# Nanobody variants against an ABM domain-containing protein

The target was an ABM domain-containing protein.

Target sequence: MHNEITCVFSLEVQPGKFDEFKQLVAQIVPLAGAEPGTIMYEYSASHDGNTAHIVERYRDSRAIVEHVEQTFGPYAERFLSLVKVKGLVVYGNPDTGARQKLNAFAPIYLSQFDGFKRWD

Starting nanobody, numbered sequentially along the chain: QVQLVESGGGMVQPGGSLRLSCAASGFTISDYALSWVRRAPGKGPEWVSTIERDGITTNYADSVKGRFTISRDNAKNTLYLQMNSLKPEDTALYYCAAKDEETETVHWGQGTQVTVSS

Computed backbone of the complex, before any changes:
């Protein structure tokens, strides 16, 4: 909780691009799964495939920077050709370096003030 | 209709200067934090700078500090980016964003092309 950061992306899938989007995501997810600092990386979509969310959880700010630069970066152009980022909400207190990467999506930053999580 | 429209892009030699504008219509920028973001060919989006609602609090990406200056003119409903000492790596599509954290509203522009080449 102290250093962990959660990011929720809201995406609009370009018309007719959901199957291509799923194929691209199938390439990215295993790479994100190999990142030691990435705790959660889940894509969910509406039944019609027109909207999607990504829920991401990172151990700390460094994990965010590593994910953006090493995993997402090589795919960013293809990714953004298939979806429009409608929003990003960031929960936690990312440091300056992580904020520089996240700011590309004009996020809303929210600091936790109460709560817990229950997993290892 | 809510719009952000960028202008002022173009071609310039290394070491040159450009001033970008982002004009808002359909809403007033006074309630918004404003940002510039750029996207170079083959790369993901890169945040450039943000100016807060107070018009005083500014932040810059390390790659542009000391060369770029963000400013806003709420009376003209316009955001600016003064870009000095331009380098080839500054070549990108530059677009603006307006964010209101209280309403969680974000508006985006379409972008203006900046090309820095010999």
């Amino acid at each position: 909780m102290h250093n962990e950061i959660t990011c929720v992306f809201s995406l609009e899938v370009q018309p007719g691009k959901f199957d291509e989007f799923k194929q691209l995501v199938a390439q990215i997810v295993p790479l994100a799964g190999a990142e030691p600092g990435t705790i959660m990386y889940e894509y969910s979509a509406s039944h019609d495939g027109n909207t999607a969310h990504i829920v991401e959880r990172y151990r700390d700010s460094r994990a965010i920077v590593e994910h953006v630069e090493q995993t997402f970066g090589p795919y960013a152009e293809r990714f953004l050709s298939l979806v429009k980022v409608k929003g990003l909400v960031v929960y936690g207190n990312p440091d300056t370096g992580a904020r520089q990467k996240l700011n590309a999506f004009a996020p809303i930053y929210l600091s936790q003030f109460d709560g817990f999580k229950r997993w290892d | 209709q809510v719009q952000l429209v960028e202008s002022g892009g173009g071609m310039v030699q290394p070491g040159g200067s450009l001033r970008l504008s982002c004009a808002a219509s359909g809403f007033t920028i006074s309630d918004y934090a404003l940002s510039w973001v750029r996207r170079a060919p083959g790369k993901g989006p890169e945040w450039v700078s943000t100016i807060e609602r107070d018009g005083i609090t500014t932040n810059y990406a390390d790659s542009v500090k000391g060369r770029f200056t963000i400013s806003r003119d709420n009376a003209k409903n316009t955001l600016y980016l003064q870009m000095n000492s331009l380098k080839p790596e500054d070549t990108a599509l530059y677009y603006c964003a307006a964010k209101d954290e209280e309403t969680e509203t974000v508006h985006w522009g379409q972008g203006t092309q900046v090309t820095v080449s010999s």

All structures and outcomes here were computed, so each verdict reflects a prediction rather than a measurement.

## CDR3 and the surface around target Ala106 and Ile108

The first candidate carried Val106→Tyr in the binder's CDR3 loop, where valine only grazed target Ala106. The edit was predicted to impair binding severely, and the starting design remained the baseline. The candidate could not be placed on the target with confidence, so no contacts explain the loss, though a tyrosine ring may have been too bulky for the site.

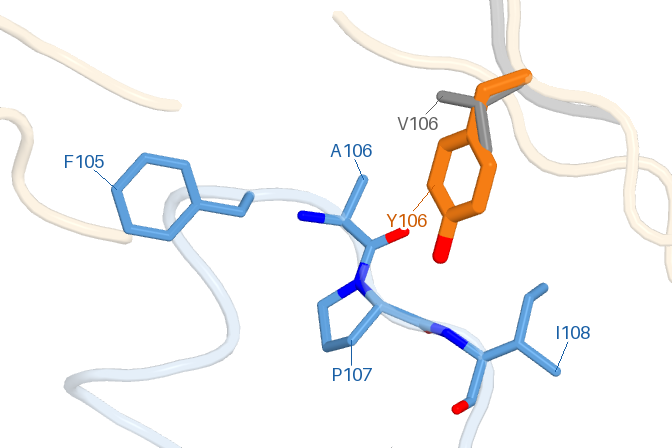
Val106→Tyr laid onto the baseline's pose near target Phe105, Ala106 and Ile108, with the old side chain gray, the new one orange and target residues blue. Dashes in these pictures mark polar contacts in a single prediction; the text goes by what most predictions agree on, which may be fewer bonds.

Glu104→Met changed a CDR3 residue that rested against target Ile108. This candidate came out ahead in the prediction and became the baseline. Methionine kept that contact and also reached target Val89. Both are hydrophobic strand residues, which probably suited a nonpolar side chain better than a carboxylate that is costly to remove from water.

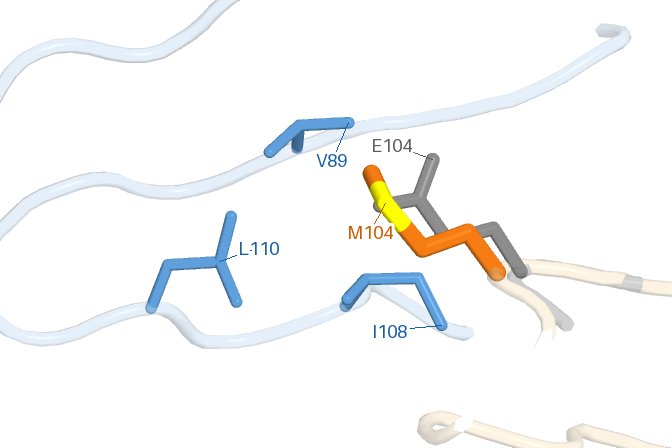
Glu104→Met with target Val89, Ile108 and Leu110.

Lys99→Tyr and Glu101→Leu were made together. The lysine had hydrogen-bonded to the backbone of target Pro107 and lain against Pro107 and Ile108, while the glutamate also touched Ile108. The pair was predicted to impair binding and was dropped. Binder Leu101 still met target Ile108, but Tyr99 traded the lysine's contacts for one with target Ala106. Hydrogen bonds appeared to the backbone of target Val85 and Lys86, and one from binder Gly42 to target Glu77 disappeared. This suggests a shift in docking that cannot be assigned to either edit alone.

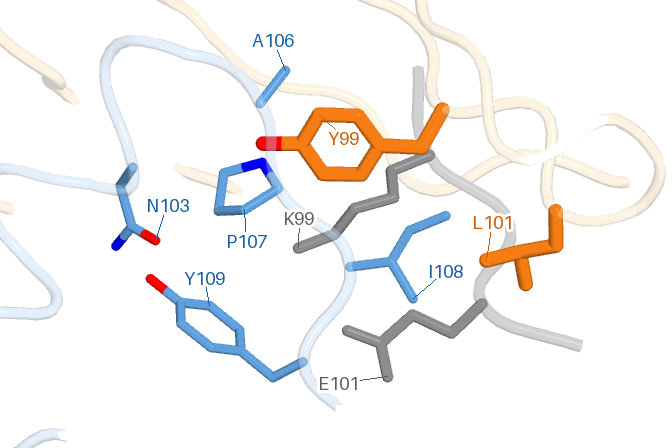
Lys99→Tyr and Glu101→Leu near target Ala106, Pro107 and Ile108.

Asp100→Leu altered a binder residue that made only glancing contact with target Ile108. The prediction was essentially unchanged, and the baseline kept aspartate. Leucine stayed just as peripheral, so its hydrophobic surface presumably found little to cover.

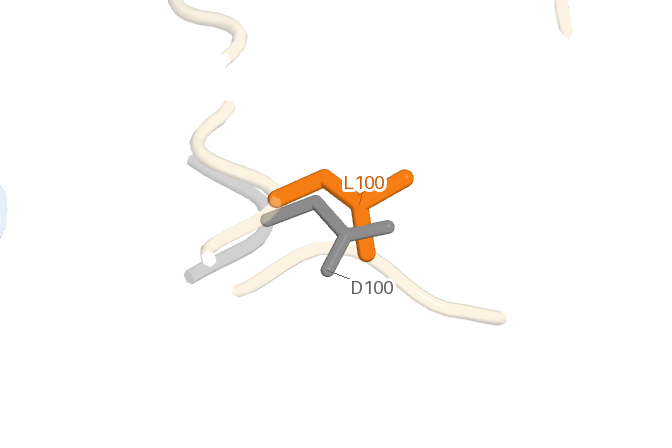
Asp100→Leu, with no target residue near enough to be drawn.

Lys99→Phe replaced, on its own, the binder lysine that bonded to the backbone of target Pro107 and touched Pro107 and Ile108. The candidate fell far behind in the prediction. Phenylalanine lay against Ile108, while binder Glu101 lost its contact there and binder Val106 settled against target Ala106. The ring could not replace the lysine's hydrogen bond and may also have displaced its neighbors in the loop.

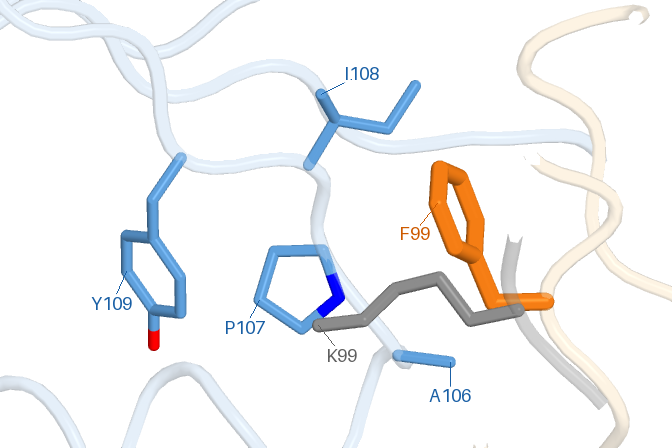
Lys99→Phe beside target Ala106, Pro107, Ile108 and Tyr109.

## CDR3 along the target's strands

Val106→Met put a longer, flexible side chain where the binder's valine brushed target Ala106. It was predicted to impair binding and was not kept. Methionine touched target Lys86, Gly87, Phe105 and Ala106, and its backbone hydrogen-bonded to that of Lys86. However, binder Trp108 lost its contact with target Ala106. The extra length may have disturbed this neighbor's packing, which would explain why added contacts brought no benefit.

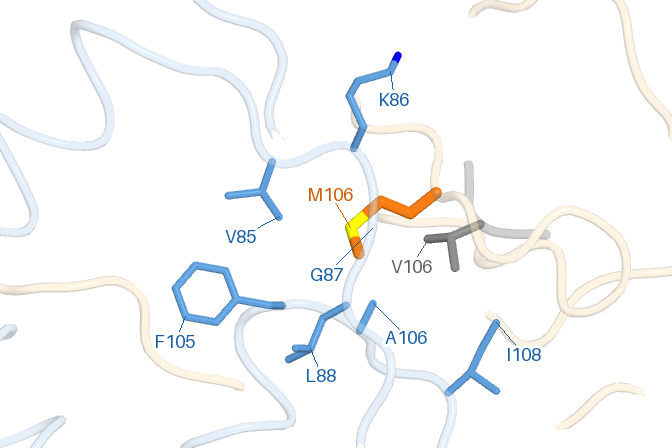
Val106→Met among target Lys86, Gly87, Phe105 and Ala106.

The next candidate combined Ala97→Trp with Val106→Phe, at two binder positions that each lightly touched target Ala106. It came out far behind in the prediction. No reliable bound arrangement emerged. Two large rings plausibly overfilled the space, although their separate effects could not be told apart.

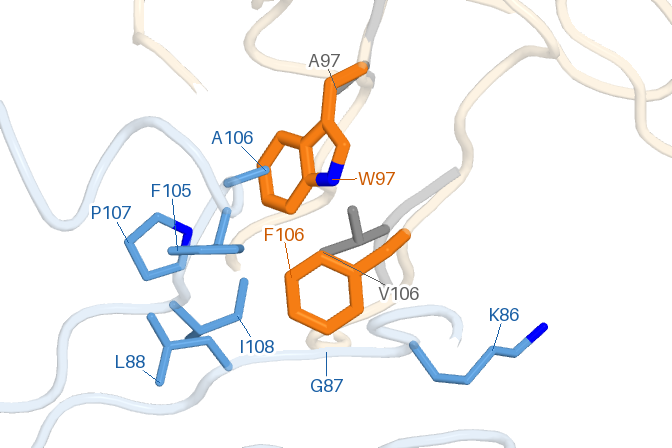
Ala97→Trp and Val106→Phe laid onto the baseline's pose near target Lys86, Phe105 and Ala106.

Val106→Ile added a single carbon to the binder side chain that skimmed target Ala106. The candidate came out about level in the prediction, so valine stayed. Isoleucine contacted target Lys86, Gly87 and Ala106 and made a backbone hydrogen bond with Lys86, while binder Trp108 bonded to the backbone of target Val85. Binder Lys99 shifted its packing from target Pro107 and Ile108 to Ala106. Gains and losses may have cancelled, and a compact, branched shape seemed easier to accommodate here than a long or aromatic one.

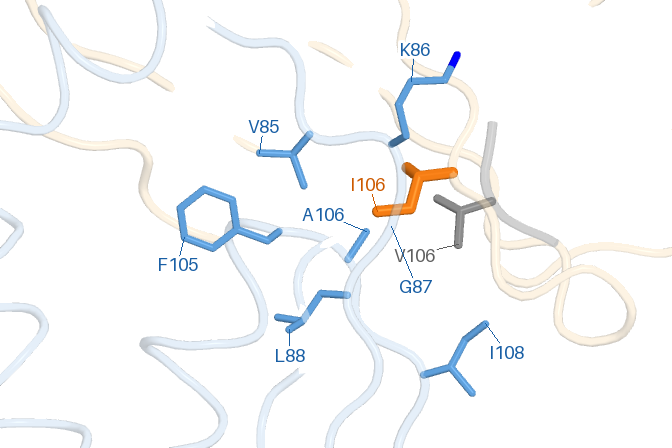
Val106→Ile with target Val85, Lys86, Gly87 and Ala106.

Lys99→Trp was paired with Met104→Tyr. In the baseline, the lysine engaged target Pro107 and Ile108, and the methionine covered target Val89 and Ile108. Together the edits were predicted to impair binding greatly. Tryptophan touched Ile108 without the lysine's hydrogen bond, and tyrosine left the hydrophobic patch, merely brushing target Lys86 and Gly87. Binder Glu101 and Trp108 also lost packing, despite new hydrogen bonds to the backbone of target Val85 and Lys86. Either edit, or both, could have been responsible.

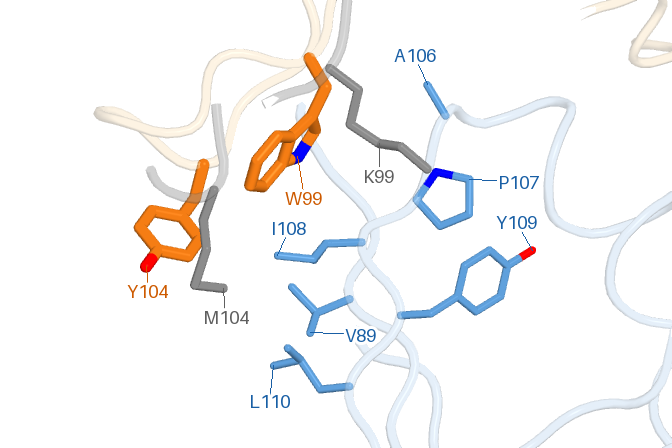
Lys99→Trp and Met104→Tyr near target Val89, Pro107, Ile108 and Leu110.

Met104→Phe changed only the binder residue lying on target Val89 and Ile108. The edit was predicted to improve binding, and Phe104 entered the baseline. The ring kept both contacts and extended to target Leu110. Binder Val106 now lay against target Lys86 and shared a backbone hydrogen bond with it, while binder Lys99 moved from target Ile108 toward Ala106. A broad nonpolar side chain probably seated the loop better against the strands.

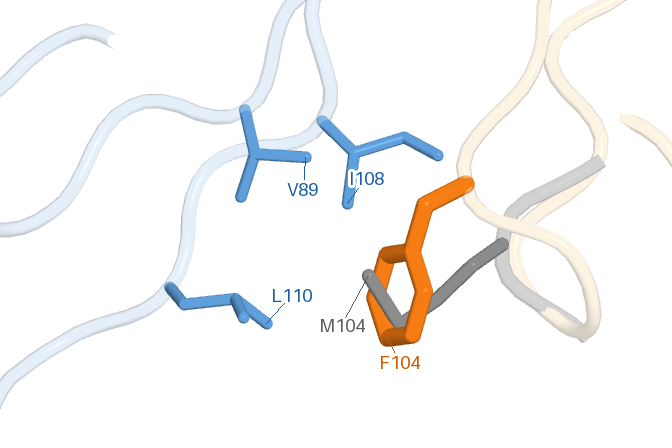
Met104→Phe with target Val89, Ile108 and Leu110.

Phe104→Leu then exchanged the ring spanning target Val89, Ile108 and Leu110 for a branched aliphatic group. Predicted binding hardly moved, and phenylalanine was retained. Leucine reached Val89 and Ile108 but not Leu110. Neither aromaticity nor the Leu110 contact therefore appeared essential, and a good hydrophobic fit was the likelier requirement.

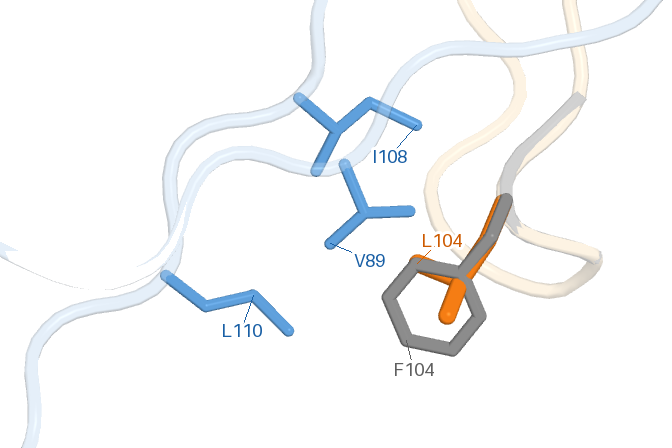
Phe104→Leu beside target Val89, Ile108 and Leu110.

## The first residues of CDR3

Asp100→Ser shortened and neutralized a binder side chain at the fringe of target Ile108. It made no appreciable difference to the prediction and was not adopted. Serine was equally remote from the target, although binder Lys99 regained contact with Ile108. The negative charge at this position seemed dispensable.

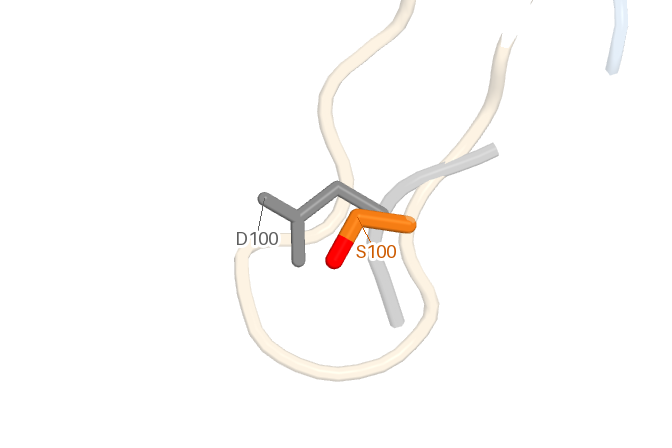
Asp100→Ser, with no target residue close enough to show.

Asp100→Asn swapped the same carboxylate, scarcely in contact with target Ile108, for an amide. This candidate came out behind in the prediction. Asparagine remained peripheral, but binder Phe104 lost target Val89, binder Val106 lost its backbone bond to target Lys86, and binder Lys99 moved from target Ala106 to Ile108. Since leucine and serine had been tolerated, an altered loop shape is a more plausible cause than loss of charge.

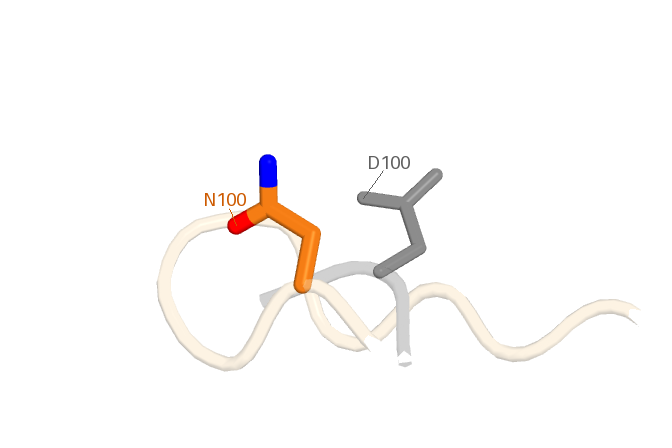
Asp100→Asn, with the old binder laid onto the new pose and no target residue near enough to draw.

Lys99→Ser and Asp100→Ser came together. The lysine had been touching target Ala106 and bonding to the backbone of Pro107, while the aspartate grazed target Ile108. The prediction put this candidate ahead, and both serines were carried forward. Binder Ser99 hydrogen-bonded to the backbone of target Ala106, and Ser100 stayed at the margin. Because Asp100→Ser alone had been neutral on the same baseline, the gain probably came from position 99. A short hydroxyl side chain can satisfy a nearby backbone group while giving up less flexibility than lysine.

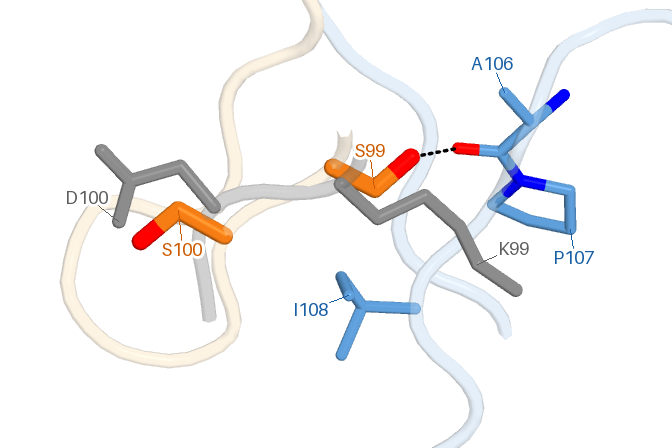
Lys99→Ser and Asp100→Ser near target Ala106, Pro107 and Ile108.

Ala97→Arg introduced a long, charged side chain where the binder's methyl group just reached target Ala106. The edit was predicted to impair binding sharply. No dependable placement of the binder was obtained, possibly because arginine had too little room and no partner for its charge.

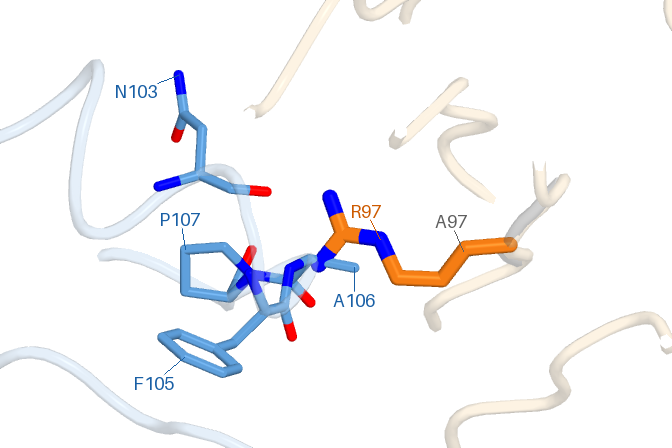
Ala97→Arg laid onto the baseline's pose near target Asn103, Phe105, Ala106 and Pro107.

With Ala97→Phe, an uncharged ring replaced that same alanine at the edge of target Ala106. The candidate landed far behind the baseline in the prediction. Phenylalanine did press against Ala106, but binder Ser99 lost its hydrogen bond, and binder Val106 lost both its backbone bond and its packing with target Lys86. The ring likely acted as a wedge between the loop and the target.

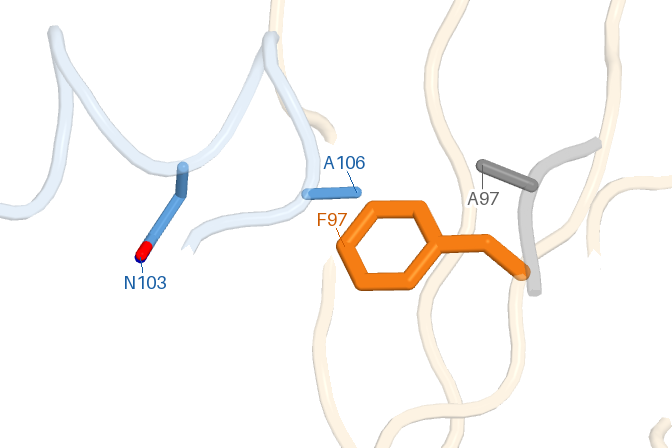
Ala97→Phe with target Asn103 and Ala106.

Ser99→Phe and Ser100→Trp replaced both binder serines, the first bonded to the backbone of target Ala106 and the second hardly touching target Ile108. The pair was predicted to impair binding heavily. Phenylalanine met Ile108 without a hydrogen bond, and tryptophan found no lasting contact, though binder Asp62 gained a backbone hydrogen bond to target Gln100. The edits were not separated, but the result fits the earlier predicted cost of phenylalanine alone at position 99.

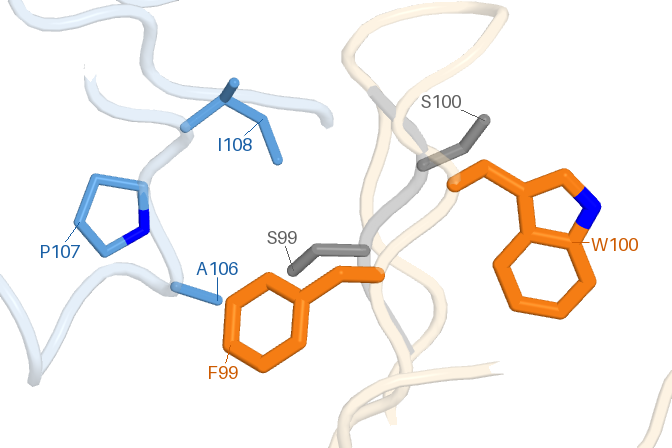
Ser99→Phe and Ser100→Trp beside target Ala106, Pro107 and Ile108.

## The two flanks of CDR3

Thr105→Gln lengthened a binder residue in faint contact with target Lys86 and Gly87. The prediction left it roughly even with the baseline, which kept threonine. Glutamine only brushed Lys86, suggesting that neither side chain contributed much.

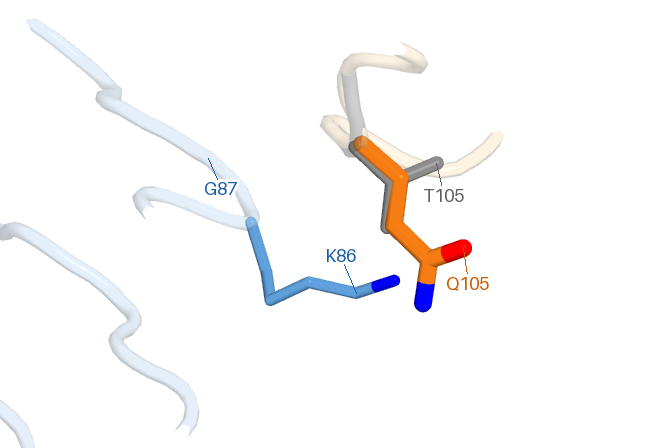
Thr105→Gln with target Lys86 and Gly87.

Ala97→Val added two methyl groups to the binder alanine that skirted target Ala106. The candidate came out far behind in the prediction. Valine made no closer contact, while binder Ser99 lost its hydrogen bond, Phe104 lost target Leu110, and framework Trp47 lost target Ala104. Binder Val106 picked up a contact with target Ile108. Even this modest increase in bulk apparently shifted the interface, in keeping with the other enlargements at position 97.

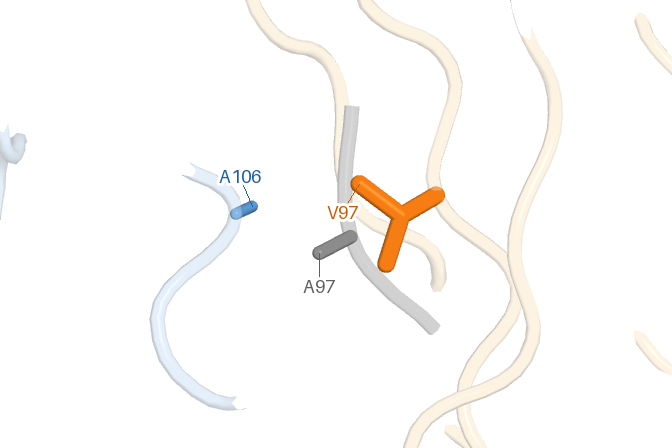
Ala97→Val beside target Ala106.

## The interface as a whole

The best-ranked design carried Lys99→Ser, Asp100→Ser and Glu104→Phe. It came out far ahead of the starting nanobody in the prediction, and its interface was modelled with confidence.

Its sequence: QVQLVESGGGMVQPGGSLRLSCAASGFTISDYALSWVRRAPGKGPEWVSTIERDGITTNYADSVKGRFTISRDNAKNTLYLQMNSLKPEDTALYYCAASSEETFTVHWGQGTQVTVSS

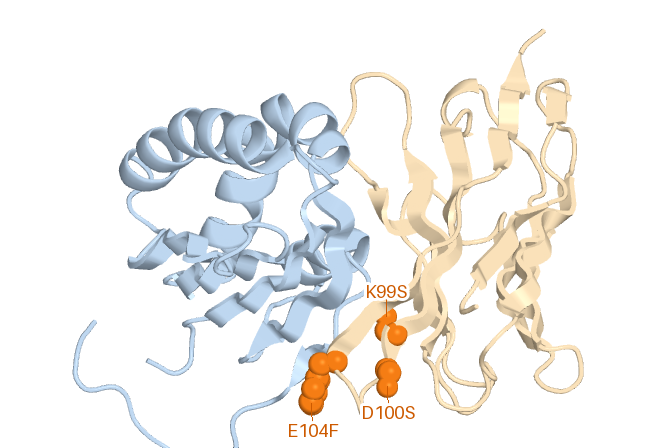
The whole final complex, with the target pale blue, the binder pale orange and side chains that differ from the start as orange spheres.

The binder's framework supplied much of the modelled interface. Its Val37, Arg39, Pro45 and Trp47 together covered the target's helical residues Leu80, Gln100, Asn103, Ala104 and Phe105, and the backbone of binder Gly42 bonded to target Glu77. Binder Trp108 lay against target Phe105 and Ala106 and bonded to the backbone of Val85. These positions were never varied, and binder Glu101, which rested on target Ile108, was never edited alone, so their preferences remain open.

Within CDR3, the predictions favored a sizable nonpolar residue at 104, phenylalanine or leucine, over target Val89 and Ile108. At 99 they favored serine, a small residue able to hydrogen-bond to the target backbone. At 106 they preferred valine or isoleucine, with the backbone paired to target Lys86, and at 97 they preferred alanine to every replacement tried. Binder positions 100 and 105 were peripheral and offered no gain on their own. The changes to avoid, by these predictions, were enlargement at 97, aromatic rings at 99, long or aromatic side chains at 106, and asparagine at 100.